# Designing a minibinder against CheW

The target is the chemotaxis protein CheW from Planctomycetia.

Target sequence: MQIVTFASAGGVHGIPVLAVEEFFRPVPITRVPLADPRVAGLMNQRGKSATVLNLRGCFDKPSGEPAVHPKMILLETDARLTPEAREMGVRTFTDPVVLLVDRILDIVAIDSKALQPRPAHITERFVAGVLRHGDGYVCLLDLMTLIEDILIPKA

Starting binder sequence: MSKIKELARVFVRLINESDSTRDLIKLYKETITSIKELAKSSGSSSASEEIAKIVKEARKKFKELAKR

Co-folded model of the target and the binder:
């Protein structure tokens, strides 16, 4: 599995490269009144609205300072995902979603067999598991769980 | 077997010519998929060597664009 790694909330996280369309410097965000606080707002992506999620705000106890120069990661919509992505269990939202992150780091190959279960002290349901990488760990994110927790009301 | 090496060489060139993160990511996805499919049909072990070369060049370009 190939993942894009990035920094947010004092940690290193990863998402499948198959879920990523593009990344770029921040563009203007329009705030949405009464939206979930984890929603930074809306932005224009090539004539369509994209929902911007503040990933830092999705963690219970983020550490470090918010980045002065954050980055945006544009996710593929669910309809644009390849069969390979779906076979790996990758799912995304029906509409464009952007993750606001502190810094984009690398593309790395991981062995899915090396994925360790989410440790009990990591309370965020959208953390699918952890992987050793370099001197530390990468939190692999479950994008559909992350997005559903914010954008789809629970019964 | 030489087809995998030729394809990898073409992809490395295209990766190095990329100017946008959208094009690089699209190319990276397509390249890895194409090499794996070709290796699967041929049974060649040389695919992992060529994938490693592509990943190395793509990572270099990715890090360059990520700093912009």
């Amino acid at each position: 599995m190939q993942i894009v790694t990035f920094a947010s909330a004092g940690g290193v996280h990863g998402i499948p490269v198959l879920a990523v369309e593009e990344f770029f410097r921040p563009v203007p965000i329009t705030r949405v009144p009464l939206a979930d606080p984890r929603v930074a707002g809306l932005m224009n992506q090539r004539g369509k609205s994209a929902t911007v999620l503040n990933l830092r705000g999705c963690f219970d106890k983020p550490s470090g300072e918010p980045a002065v120069h954050p980055k945006m990661i544009l996710l593929e919509t669910d309809a644009r995902l390849t069969p390979e992505a779906r076979e790996m269990g990758v799912r995304t939202f029906t509409d464009p979603v952007v993750l606001l992150v502190d810094r984009i780091l690398d593309i790395v190959a991981i062995d899915s067999k090396a994925l360790q279960p989410r440790p009990a002290h990591i309370t965020e349901r959208f953390v699918a598991g952890v992987l050793r990488h370099g001197d530390g760990y990468v939190c692999l994110l479950d994008l559909m769980t992350l997005i559903e927790d914010i954008l789809i009301p629970k019964a | 077997m030489s087809k995998i090496k030729e394809l990898a060489r073409v992809f490395v060139r295209l990766i190095n010519e990329s100017d946008s993160t959208r094009d690089l990511i699209k190319l990276y996805k397509e390249t890895i998929t194409s090499i794996k499919e070709l290796a699967k049909s041929s049974g060649s072990s040389s695919a992992s060597e060529e994938i490693a070369k592509i990943v190395k060049e793509a990572r270099k370009k990715f890090k360059e664009l990520a700093k912009r």

All structures and binding effects described here are computed predictions rather than measurements.

## The binder around target Phe23

Do T21W, A66G and K67R together confer improved recognition of the target?

No, predicted recognition worsens greatly. In the starting design, binder Thr21 hydrogen-bonds to the backbone of target Phe23, Ala66 rests against target Phe23 and Ile104, and Lys67 only grazes target Lys71. The variant has no reliable modelled placement. Tryptophan may crowd the loop while removing its hydroxyl, and glycine may loosen helix 3, but no single edit can be blamed. The starting design remains the current lead.

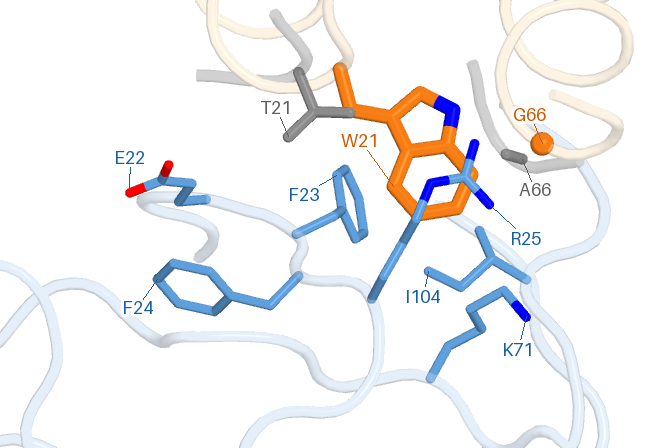
T21W and A66G near target Phe23, Lys71 and Ile104, with old side chains gray, new ones orange and target residues blue. Here and below, any dashes link polar atoms that lie close in one sampled model; the text goes by what most predictions agree on, which may be fewer bonds.

Is E37Y beneficial, detrimental or neutral?

Neutral, by prediction. Neither glutamate nor tyrosine at this helix 2 position keeps in contact with the target, so the new ring apparently has nothing to engage. The edit is dropped.

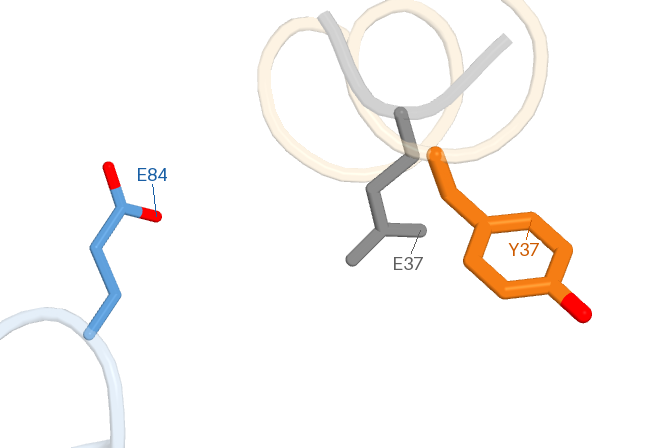
E37Y, shown with target Glu84.

Is binding to the target worse or better with I32M?

Predicted binding is better. Both isoleucine and the more flexible methionine lack a lasting target contact at this point in helix 2, so the contacts do not explain the gain. I32M joins the current lead.

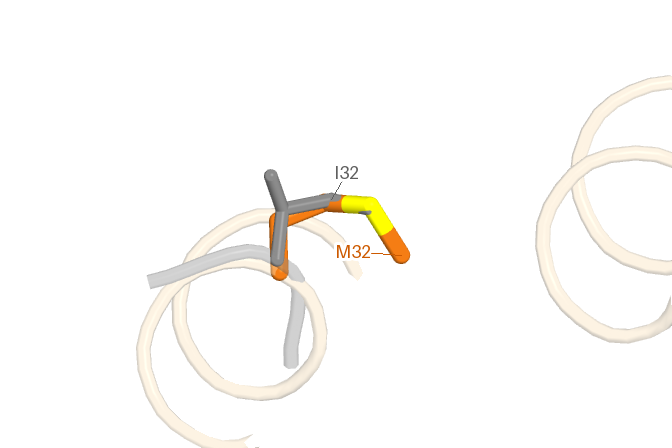
I32M, with no target residue near enough to draw.

Consider T21S. Does it raise, lower or preserve binding?

It raises predicted binding. Like threonine, binder Ser21 lies against target Phe23 and hydrogen-bonds to its backbone. Elsewhere, binder Leu65 now meets Phe23, while binder Ile25 loses touch with target Glu22. Keeping the hydroxyl while shedding a methyl group may let the loop settle more comfortably. T21S is kept.

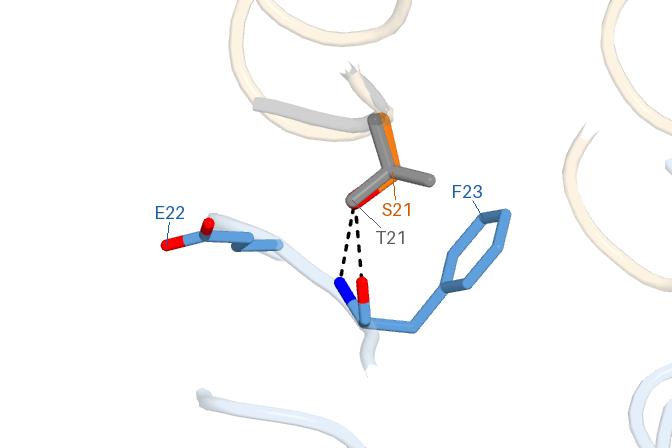
T21S beside target Glu22 and Phe23.

Do I25V, F62L and K67Q strengthen binding to the target?

Yes, modelled binding strengthens. In helix 2, Ile25 touches target Val20 and Phe23, whereas the smaller Val25 touches Glu21 and Phe23. In helix 3, Phe62 lies across target Val4, Phe23, Ile104, Asp106 and Ile107, but Leu62 holds none of these contacts. Gln67 likewise gives up a faint contact with target Lys71.

The binder also shifts. Its Arg59 and Lys63 lose their salt bridges to target Asp106, while helix 1 brings Ala8 and Phe11 against target Ile107 and Val12 against Asp106. The smaller side chains may permit a better seating, although their separate effects are unknown. All three edits enter the current lead.

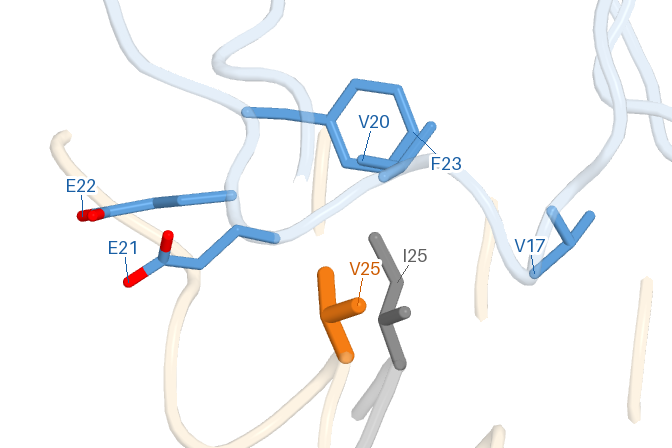
I25V among target Val20, Glu21, Glu22 and Phe23.

## Helix 3 and the contacts at target Phe23 and Gln2

Do S45P, R59Q and R68S improve recognition of the target?

No, computed recognition is far worse. None of the replaced binder residues consistently touches the target in the current lead, yet the variant cannot be placed with confidence. Proline could disturb helix 3, but this combination does not isolate its effect. The edits are discarded.

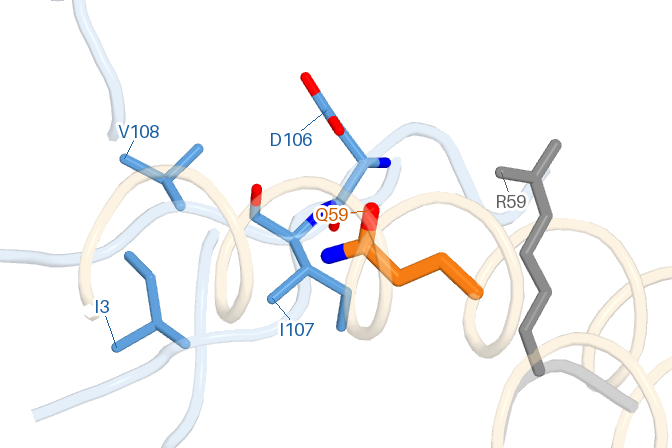
R59Q laid onto the earlier design's pose, near target Ile3, Asp106, Ile107 and Val108.

Which word fits R59Q alone: beneficial, detrimental or neutral?

Detrimental, with a large predicted loss. Binder Arg59 has had no stable target contact since the shift, yet glutamine leaves no dependable binding arrangement. The positive charge might support the binder's fold or attract target Asp106 from a distance. This edit could account for the preceding loss even without the proline, and Arg59 stays.

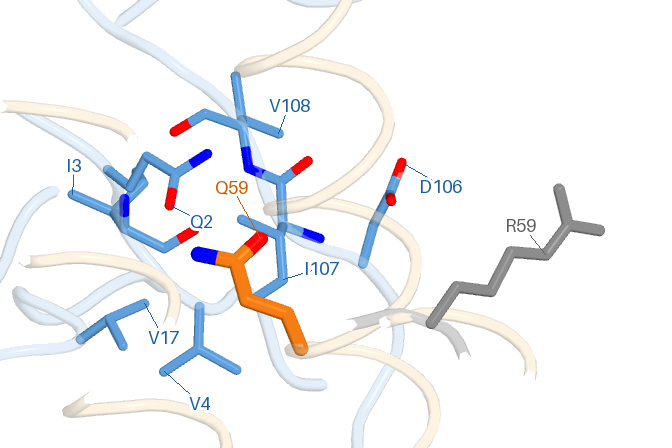
R59Q overlaid on the earlier design's pose, with target Gln2, Val4, Asp106 and Ile107.

Is binding worse or better with S21T and M32I together?

Much worse, as predicted. In the current lead, binder Ser21 pairs backbone to backbone with target Phe23 and also bonds to it through its hydroxyl, while binder Met32 now leans on target Gln2. Restoring the original residues leaves no convincing complex. Their side chains, branched close to the backbone, may fit the shifted interface poorly, though either could be responsible. Ser21 and Met32 remain.

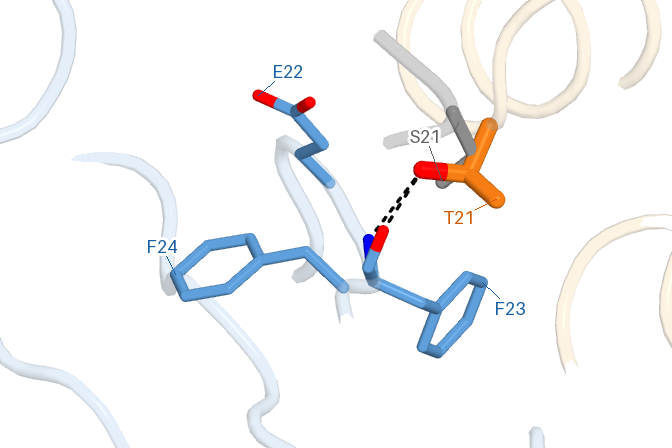
S21T beside target Glu22, Phe23 and Phe24.

Consider R59Q with R68S. Does the pair raise, lower or preserve binding?

It lowers predicted binding sharply. Neither binder arginine has a steady partner on the target, so contacts cannot explain why the variant's placement becomes uncertain. The result matches R59Q alone, with no sign of rescue by R68S. The current lead is unchanged.

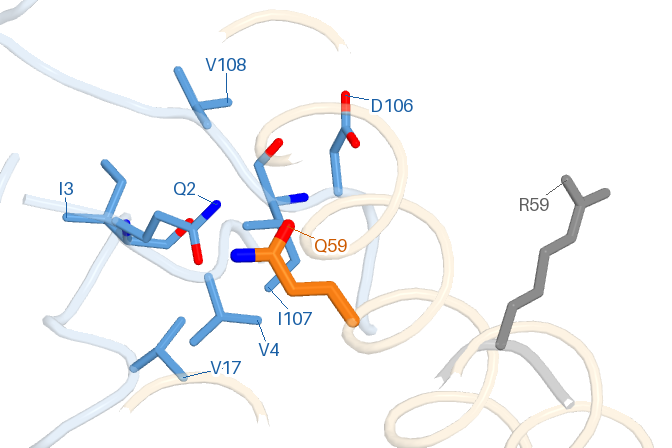
R59Q superimposed on the earlier design's pose, near target Ile3, Val17, Asp106 and Ile107.

Does E49A strengthen binding to the target?

No, binding is expected to become much weaker. Binder Glu49 in helix 3 makes no regular target contact, but the alanine variant has no well-defined bound position. The interface offers no explanation, though an effect on the binder's fold or charge balance is possible. Glu49 is retained.

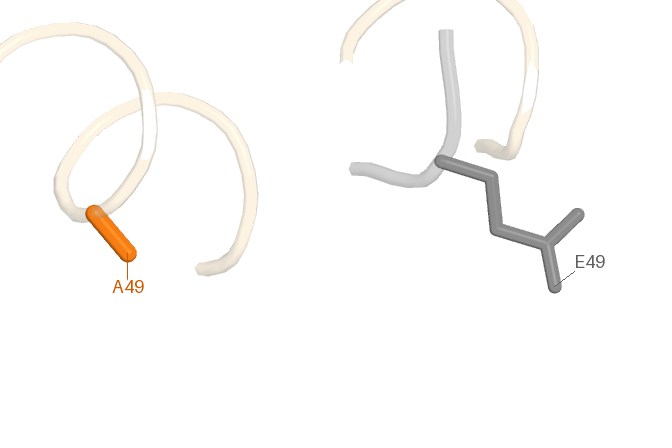
E49A laid onto the earlier design's pose, with no target residue close enough to show.

## The patch at target Ile107 and the charged rim

Does Y28F confer improved recognition of the target?

No, predicted recognition is essentially unaffected. Binder Tyr28 in helix 2 hydrogen-bonds to target Gln2 and touches Val17. Phenylalanine loses that bond but contacts target Val17 and Ile107, and binder Val25 gains contact with target Val20. The added nonpolar contact may offset the missing hydroxyl. The current lead keeps Tyr28.

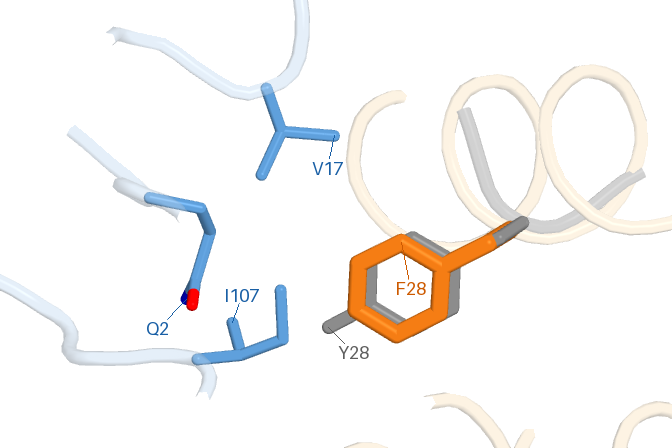
Y28F with target Gln2, Val17 and Ile107.

Would you call F11D beneficial, detrimental or neutral?

Strongly detrimental in the prediction. Binder Phe11 in helix 1 nestles against target Phe23 and Ile107, and with aspartate no trustworthy placement remains. A likely reason is that a short, charged side chain covers this hydrophobic patch poorly and is costly to remove from water. The edit is rejected.

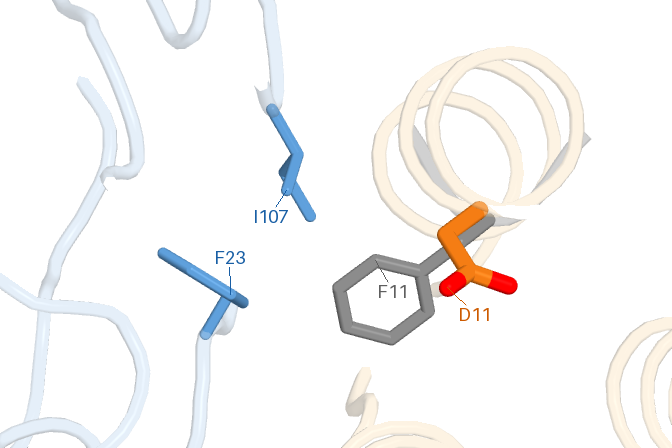
F11D beside target Phe23 and Ile107.

Is binding worse or better with D19Q, R22H and K36T?

Computed binding is far worse. Each original binder residue forms a salt bridge: Asp19 in the loop with target Arg25, and Arg22 and Lys36 in helix 2 with target Glu21 and Glu84, respectively. The variant finds no reliable seat on the target. Losing these charge pairs plausibly outweighs any relief of repulsion between binder Arg22 and target Arg46 and Arg80, but the individual costs are unresolved. None of the edits is kept.

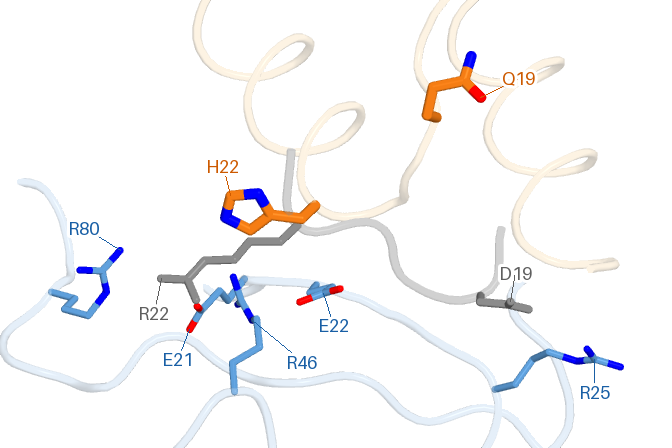
R22H and D19Q among target Glu21, Glu22, Arg25, Arg46 and Arg80.

Consider R68S alone. Does it raise, lower or preserve binding?

It roughly preserves modelled binding. The binder's last residue has no sustained target contact as either arginine or serine. This supports R59Q as the source of the loss when the two are paired. R68S is not carried forward.

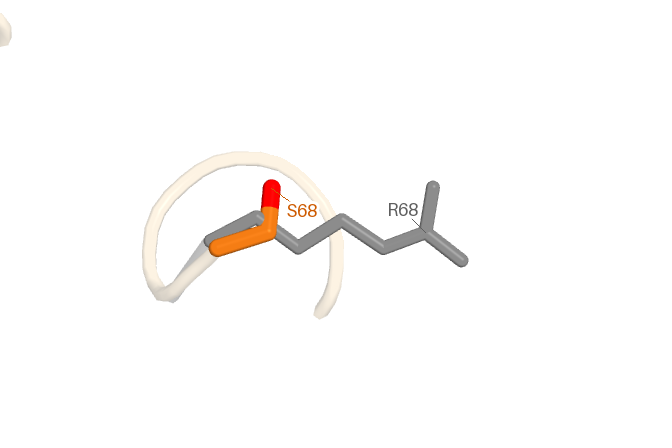
R68S, with no target residue within drawing range.

## The helix 1 face

Do N16W and E17K strengthen binding to the target?

No, predicted binding gets weaker. Binder Asn16 hydrogen-bonds through its side chain to the backbone of target Ile104, and through its backbone to target Lys71. Trp16 instead rests against both and makes a backbone hydrogen bond to target Arg25. Binder Glu17 has its own backbone bond to Arg25, which Lys17 lacks, and binder Asp19 loses its backbone pairing with that residue.

The bulky ring may disturb this polar network, and lysine may be unwelcome near a positive arginine, but the two effects are not separated. Both edits are dropped.

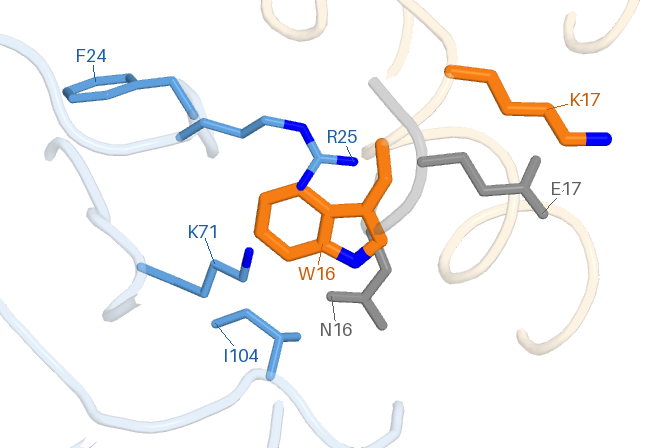
N16W and E17K near target Phe24, Arg25, Lys71 and Ile104.

Do M1S and F11M confer improved recognition of the target?

Yes, predicted recognition improves. Binder position 1 has no persistent target contact before or after. Met11 keeps the contact that Phe11 makes with target Ile107 but loses the one with Phe23, while binder Ile15 gains contact with target Ile104. Flexible, nonpolar methionine may let helix 1 fit more closely, although a contribution from M1S cannot be excluded. Both edits are kept.

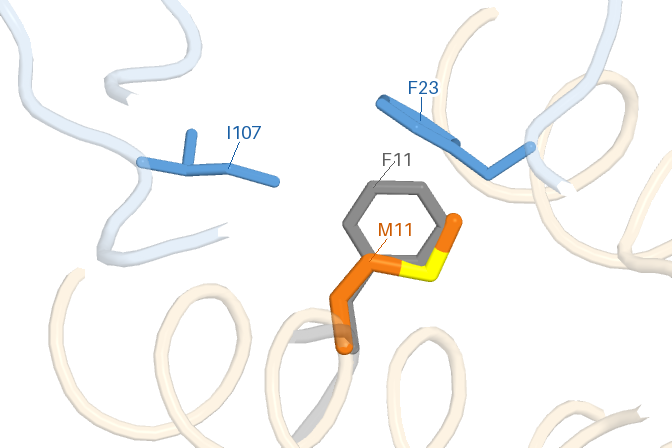
F11M beside target Phe23 and Ile107.

## The whole interface

The best design overall carries M1S, F11M, T21S, I25V, I32M, F62L and K67Q. It is predicted to bind far better than the starting design, with a confidently modelled interface.

Final binder sequence: SSKIKELARVMVRLINESDSSRDLVKLYKETMTSIKELAKSSGSSSASEEIAKIVKEARKKLKELAQR

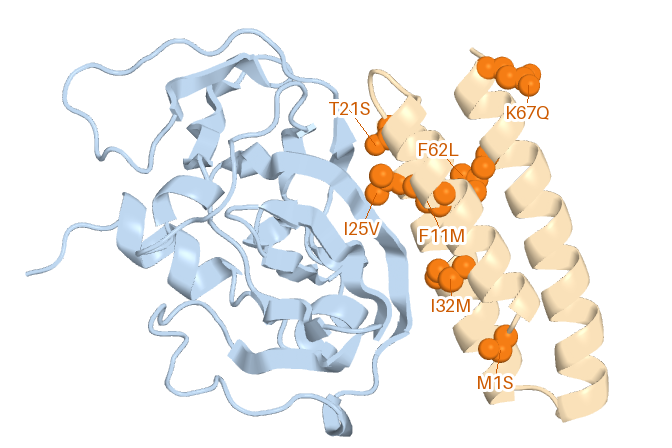
The final complex, with the target pale blue, the binder pale orange and side chains that differ from the start as orange spheres.

The predictions favor a nonpolar helix 1 face, made of binder Ala8, Met11, Val12 and Ile15, over target Phe23, Ile104 and Ile107. Position 11 accepts methionine or phenylalanine. In helix 2, they favor a compact hydrophobic residue at 25, an aromatic ring at 28 with or without a hydroxyl, and methionine at 32. In the loop, a small hydroxyl-bearing residue at 21 suits the backbone of target Phe23.

Around this core, the favored design keeps polar partners matched. Binder Asn16 bonds to the backbone of target Ile104, and binder Arg9, Asp19, Arg22, Lys29 and Lys36 pair with target Asp106, Arg25, Glu21, Glu76 and Glu84, respectively.

The predictions argue against aspartate at binder position 11 and, on the evidence of combined edits only, against tryptophan at 16 or 21 and against stripping the charges at 19, 22 and 36. They also favor keeping binder Glu49 and Arg59, which show that a residue without a lasting target contact is not necessarily free to change.